Nanobody substitutions against RutC family protein YjgH

The target is the RutC family protein YjgH from Cyanophyceae.

Target sequence: MQPQWIKTDHHKATYEAFDYVPGVTASGNFAFISGQVGVEEDGGVSDNSETQIVRAFANLGEILKAVPANPRDVVDITTYHVGLREHLPLVSAEKKKFFGDWNPAWTAIGITDLAIEGLILEIRAVVLLPSMG

Starting nanobody, numbered sequentially along the chain: EVQLVESGGGLVQAGGSLRLSCAASGFSIDDEVMTWYRQAPGKEREWVAAINPDGLARYADSVKGRFTISRDNSKNTVYLQMNSLKPEDTAVYYCNVYIKNSGGLNGDYWGQGTQVTVSS

In silico complex, binder last:
Amino acid sequence: MQPQWIKTDHHKATYEAFDYVPGVTASGNFAFISGQVGVEEDGGVSDNSETQIVRAFANLGEILKAVPANPRDVVDITTYHVGLREHLPLVSAEKKKFFGDWNPAWTAIGITDLAIEGLILEIRAVVLLPSMG
Amino acid sequence: EVQLVESGGGLVQAGGSLRLSCAASGFSIDDEVMTWYRQAPGKEREWVAAINPDGLARYADSVKGRFTISRDNSKNTVYLQMNSLKPEDTAVYYCNVYIKNSGGLNGDYWGQGTQVTVSS
């Protein structure tokens, strides 16, 4: 029961509207996950936004399995977006599927470009390791 | 339907051993992280051990060196071998999996638990 949501009435409507939390408290050992993007196994980048967003979360999931960790162990994500406001509904939906009833701390930032042409989403994650000695 | 069924619990003297099993159905454990948790009376559920698809295992400090998690993918089953048991290990032990995008299965799934009681 390491990670706990920070709770406050301050801007409660905003956190509810975007389905996230003011923050997460945790203590222990952490894994810092390099940014995950929606590249296919062959290195290709789909020009379909939904396909690329789904792939980005799937690629994050594969890294979590390697730790090993579950989505519930993620305490913080930063998402970097090309076309943030256009894509946010799809990203929010995929984030909800990925995390279920859990919410990590979340920052969403619009940017001009990502490293590979055509990328629209990069996900940086911090993971609490369950009882590392 | 995803199901996890724990078995192998019971009453044992301090210093003894038990082997717990978690039989999975409704999904394949082959590509999933499988986890054991425990909950003692009046306490919060605590993480015990996890094993990934490649067999890499991690353990809570309180059980490291005494417990071993393992998997048998051909039986779709995960095990927890518990040696050198202490009264502090008394708890209900739960098997857990968190499934993403596997045939439309998403979610956090728990077994019903198996009671382990260690007497002094």
């Amino acid at each position: 029961m390491q990670p706990q949501w920070i709770k406050t009435d301050h801007h409660k409507a905003t956190y509810e509207a975007f389905d996230y939390v003011p923050g997460v408290t945790a203590s222990g050992n952490f894994a810092f996950i390099s940014g995950q993007v929606g590249v296919e196994e062959d290195g290709g980048v789909s020009d379909n936004s939904e396909t690329q967003i789904v792939r980005a979360f799937a690629n994050l999931g594969e890294i979590l399995k390697a730790v090993p960790a579950n989505p519930r162990d993620v305490v913080d994500i930063t998402t970097y977006h090309v076309g943030l406001r256009e894509h946010l509904p799809l990203v929010s939906a995929e984030k909800k599927k990925f995390f279920g009833d859990w919410n990590p701390a979340w920052t969403a930032i619009g940017i001009t470009d990502l490293a590979i042409e055509g990328l629209i989403l990069e996900i940086r994650a911090v993971v609490l390791l369950p009882s590392m000695g | 339907e995803v199901q996890l069924v724990e078995s192998g619990g019971g009453l044992v003297q301090a210093g003894g051993s038990l082997r717990l099993s978690c039989a999975a159905s409704g999904f394949s454990i082959d590509d999933e992280v499988m986890t054991w948790y425990r909950q003692a009376p009046g306490k919060e559920r605590e993480w015990v051990a996890a094993i990934n698809p490649d067999g890499l295992a991690r353990y809570a400090d309180s059980v490291k060196g005494r417990f071993t998690i393992s998997r048998d993918n051909s039986k779709n089953t995960v095990y927890l071998q518990m040696n050198s048991l202490k009264p502090e290990d008394t708890a209900v032990y739960y098997c857990n999996v968190y499934i993403k995008n596997s045939g439309g299965l998403n979610g956090d799934y728990w077994g019903q638990g198996t009671q382990v009681t260690v007497s002094s």

All structures and binding outcomes here are predictions from modeling, not measurements.

The first mutant, Y98K, seems from the prediction to bind less strongly than the starting design. Binder Y98, in CDR3, lies against target N70 and P71 and hydrogen bonds to the backbone of target F98. With lysine there, the binder cannot be placed reliably on the target. A plausible reading is that a flexible, positively charged side chain suits this patch poorly, since target R72 is close by. The starting sequence remains the working design.

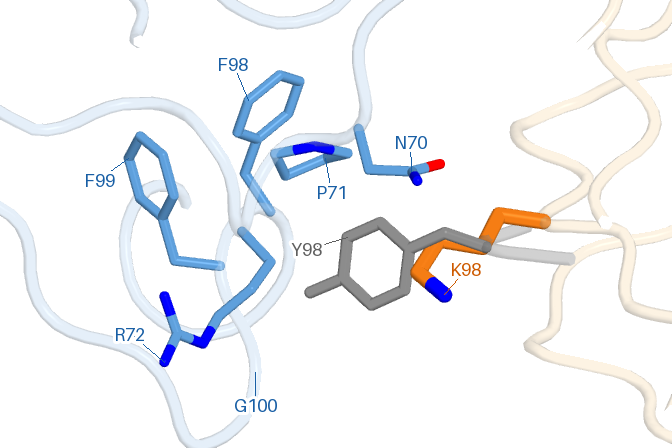
Y98K beside target N70, P71, R72 and F98, with the old side chain in gray, the new one in orange and target residues in blue. Each close-up shows one of several predicted models, with close polar atoms joined by dashes; some don't hold up in repeat predictions, and the text doesn't count them.

Modeling suggests that D31P loosens binding relative to the working design. Binder D31, in CDR1, hydrogen bonds to target K65 through its own backbone. Proline restricts backbone geometry and has no amide hydrogen, so it may disturb the loop shape that supports this bond. The mutant gives no dependable binding arrangement in which to check that idea, and it is dropped.

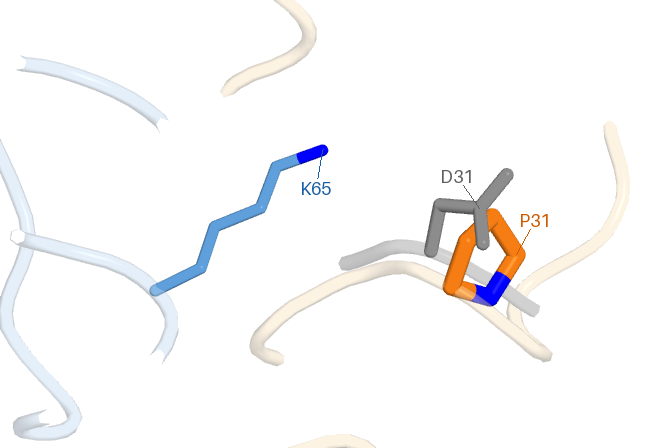
D31P in CDR1, shown with target K65.

V33Y is classed as affinity-reducing in the prediction. The small CDR1 valine rests against target K65 and P68, whereas the position of the tyrosine mutant on the target is uncertain. The likely difficulty is size, because a spot that fits valine closely may have no room for an aromatic ring. Valine stays.

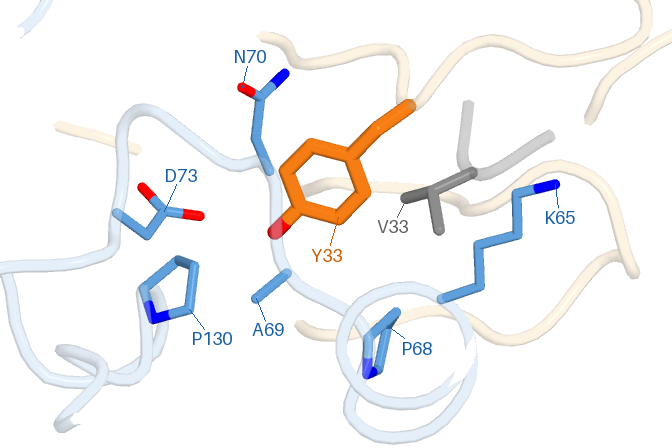
V33Y with target K65, P68, A69 and N70 among the surrounding residues.

For binding to the target, D54E/N106K is predicted to be harmful. Binder D54 in CDR2 has no lasting target contact, and binder N106 in CDR3 only grazes target K97. The mutant's contacts cannot be assigned with confidence. Putting a lysine near target K97 could cause charge repulsion, but the effects of the two substitutions cannot be separated, and neither is kept.

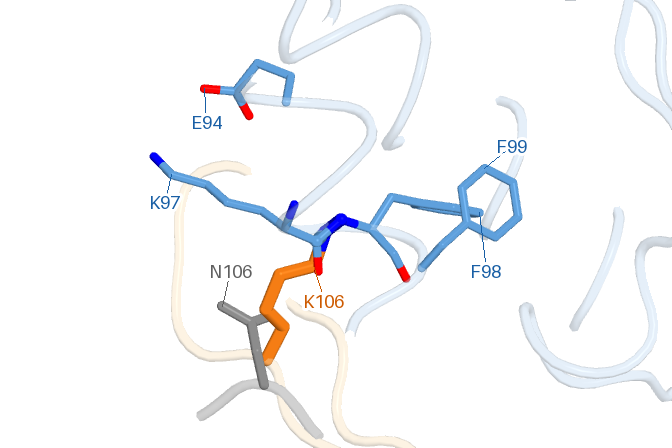
The N106K substitution near target E94, K97, F98 and F99.

With L56V on the binder, predicted binding goes up against the working design. This CDR2 leucine sits against target P68, and the shorter valine only just reaches it. Less contact does not explain a better result. The branched, less flexible valine may suit the local loop, although that is conjecture. L56V joins the working design.

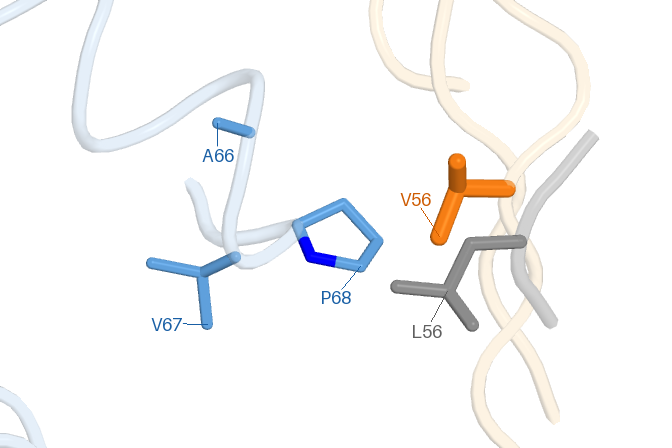
L56V in CDR2, next to target A66, V67 and P68.

If the binder takes on R58K/N96D, its complex is expected to form far less readily. In the working design, CDR2 residue R58 hydrogen bonds to the backbone of target P68 and leans on target L129, while binder N96 in CDR3 lightly touches target N70. No trustworthy placement emerges for the mutant. Lysine keeps the charge of arginine but lacks its broad, flat array of hydrogen bond donors, and aspartate adds a charge where there was a neutral amide. Either could be costly, and both are discarded.

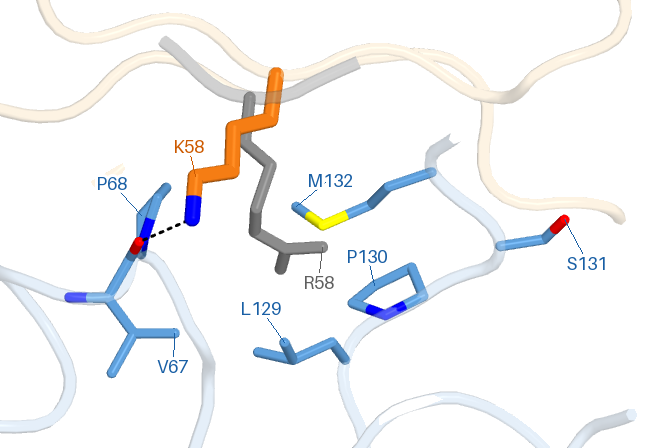
The R58K substitution with target V67, P68 and the stretch from L129 to M132.

The D108N mutant appears, by computation, to bind less strongly than the working design. Binder D108 in CDR3 forms a salt bridge with target R72. Asparagine is nearly the same size but neutral, so the result points to the negative charge as the useful feature, even though the mutant's own contacts are unresolved. Aspartate is retained.

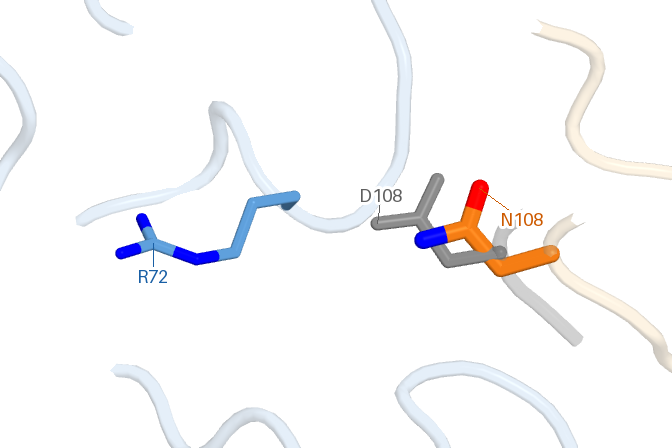
D108N in CDR3, shown with target R72.

The modeled complex suggests that Y98A/L105Y tightens binding by a large margin. Binder A98 still touches target N70 but gives up the tyrosine's contact with target P71 and its hydrogen bond to target F98. Further along CDR3, L105 has no persistent partner, whereas Y105 lies against target K96 and K97. The long hydrocarbon stems of lysines can make a good surface for an aromatic ring.

Neighboring contacts shift as well. Binder N106 gains a backbone-to-backbone hydrogen bond with target K97, and it both contacts target F98 and bonds to that residue's backbone, while binder K100 loses its contact with target F98. Removing one ring and adding another may let CDR3 settle differently against this helix, but neither substitution can be credited alone. Both are carried forward.

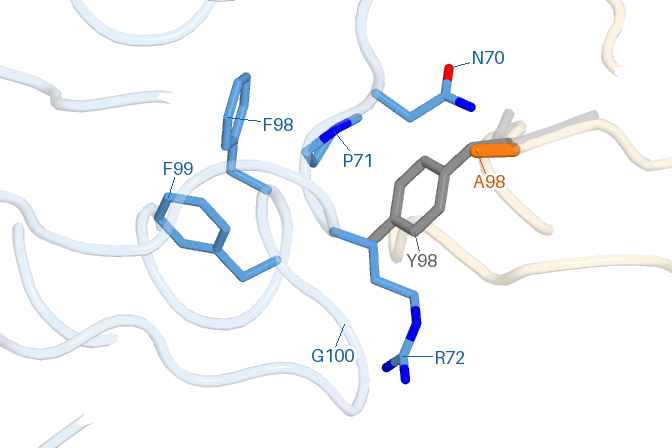
The Y98A substitution beside target N70, P71, R72 and F98.

G107Y is classed as affinity-enhancing in the prediction. Neither glycine nor tyrosine at this CDR3 position makes a sustained contact with the target, and binder N106 loses its hydrogen bond and packing with target F98. The contacts therefore do not account for the gain. Replacing glycine may reduce the loop's flexibility, which would be an indirect benefit. The working design now includes G107Y.

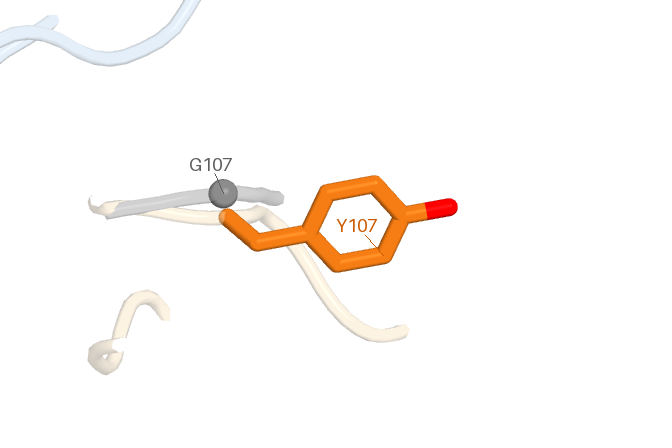
G107Y in CDR3, with no target residue near enough to be drawn.

For binding to the target, G104R/D108Q is predicted to be very harmful. Binder G104 in CDR3 brushes target K97, binder D108 pairs with target R72, and the mutant has no reliably modeled position. Glutamine removes the negative charge, as the unfavorable D108N does. Arginine also brings bulk and positive charge close to target K97, so both substitutions may contribute. Neither is adopted.

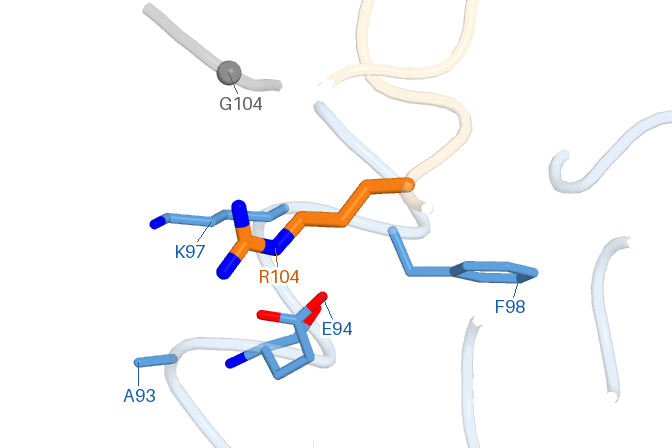
The G104R substitution, laid onto the earlier design's pose, near target A93, E94, K97 and F98.

With D108E on the binder, predicted binding is essentially flat. Glutamate preserves the salt bridge with target R72 and also packs against that residue, while binder N106 picks up a contact with target P71. Set beside D108N, this suggests that the charge at position 108 matters more than the exact length of the side chain. The added contacts bring no clear advantage, so the working design keeps D108.

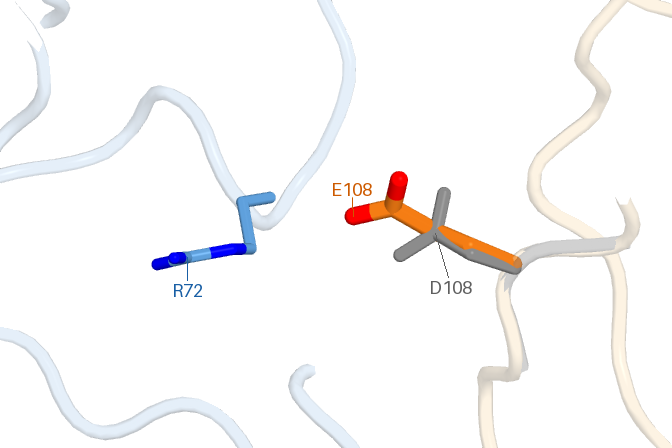
D108E in CDR3, shown with target R72.

If the binder takes on D31L/V56L, its complex is expected to form about as readily as before. Binder L31 makes the same backbone hydrogen bond to target K65 as aspartate does, consistent with a position where backbone shape counts for more than side chain chemistry. The restored binder L56 skims target A66, V67 and P68, where valine skims only P68. Because valine is favored in the earlier single substitution, opposing effects could be canceling here. The working design is unchanged.

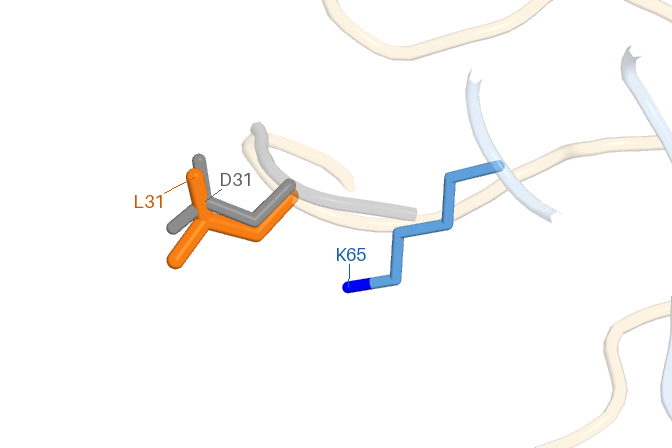
The D31L substitution, shown with target K65.

The R58Y/D108N mutant seems from the prediction to bind far less strongly than the working design. Binder R58 now hydrogen bonds to the backbones of target P68 and P130 and contacts P68 and L129. Tyrosine lies against all of these residues but makes neither bond. Binder N108 trades the salt bridge for glancing contacts with target N70, R72 and D101. Elsewhere, binder N52 gains a bond to the backbone of target A66 and binder N106 regains its contacts with target F98, without making up the deficit. D108N is already unfavorable alone in an earlier design, and losing the arginine's bonds plausibly adds to the cost. The pair is rejected.

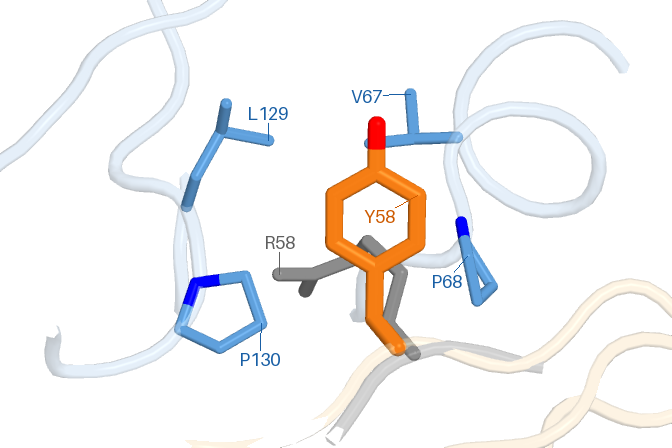
The R58Y substitution with target V67, P68, L129 and P130.

The modeled complex suggests that G104P greatly loosens binding. Proline makes fuller contact with target K97 than glycine does, binder N106 gains a bond to the backbone of target F98, and binder Y107 reaches target G100 and D101. These added contacts do not explain the loss. Glycine can adopt backbone angles that proline cannot, so strain in CDR3 is a reasonable inference. Glycine stays.

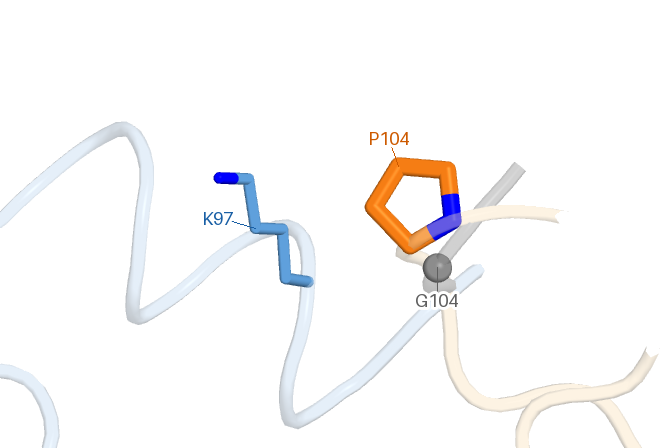
G104P in CDR3, next to target K97.

N96P/A98L is classed as strongly affinity-reducing in the prediction. Binder N96 has faint contacts with target N70 and R72, which proline does not maintain. Binder L98 reaches target P71 as well as the N70 that alanine touches, and binder N106 recovers its packing and backbone bond with target F98. Proline could distort the strand leading into CDR3, or leucine could alter how the loop sits, and this pairing cannot distinguish the two. Neither is carried forward.

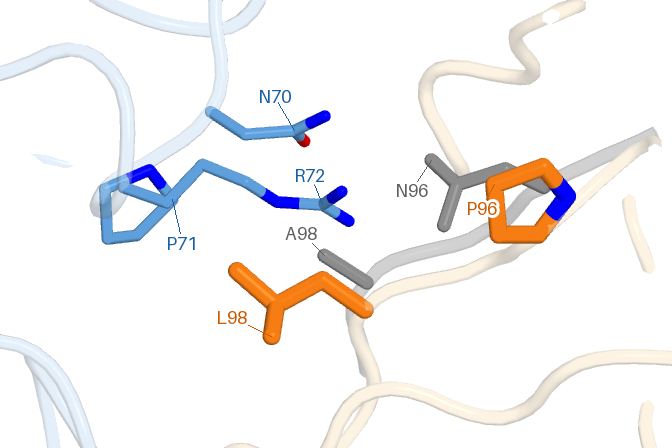
N96P/A98L beside target N70, P71 and R72.

The best design overall is L56V/Y98A/L105Y/G107Y. It is predicted to bind far better than the starting nanobody, and its interface is modeled with confidence.

Final sequence: EVQLVESGGGLVQAGGSLRLSCAASGFSIDDEVMTWYRQAPGKEREWVAAINPDGVARYADSVKGRFTISRDNSKNTVYLQMNSLKPEDTAVYYCNVAIKNSGGYNYDYWGQGTQVTVSS

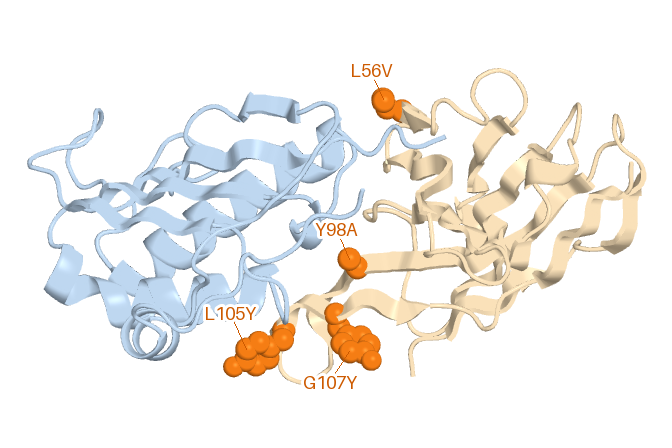
The whole final complex, with the target in pale blue, the binder in pale orange and the side chains of L56V/Y98A/L105Y/G107Y as orange spheres.

The predictions favor a binder that engages several neighboring patches of this target. Around target K65 and P68, binder V33 and N52 supply packing, with hydrogen bonds from N52 and the backbone of binder residue 31. Binder R58 links the backbones of target P68 and P130. The binder framework contributes too, with Y37 bonding to target R72, R45 to target Q2, and E46, W47 and D61 meeting the target stretch from P130 to M132, although no substitution tests these positions. In CDR3, D108 pairs with target R72, Y105 lies on target K96 and K97, and N106 bonds to K97 backbone to backbone.

The clearest predicted preference is for a negative charge at binder position 108, either aspartate or glutamate. The models also favor compact valines at 33 and 56, glycine at 104, alanine at 98 together with tyrosine at 105, and tyrosine at 107 despite its lack of a steady contact. Arginine is the safest choice at 58, though its replacements are tested only in pairs. They disfavor a neutral amide at 108, lysine at 98, tyrosine at 33 and proline at 31 or 104. Proline at 96 and positive charges near target K97 are suspect on the weaker evidence of paired substitutions. Extra contacts alone are a poor guide on this target, since several mutants gain them while predicted binding stays level or falls.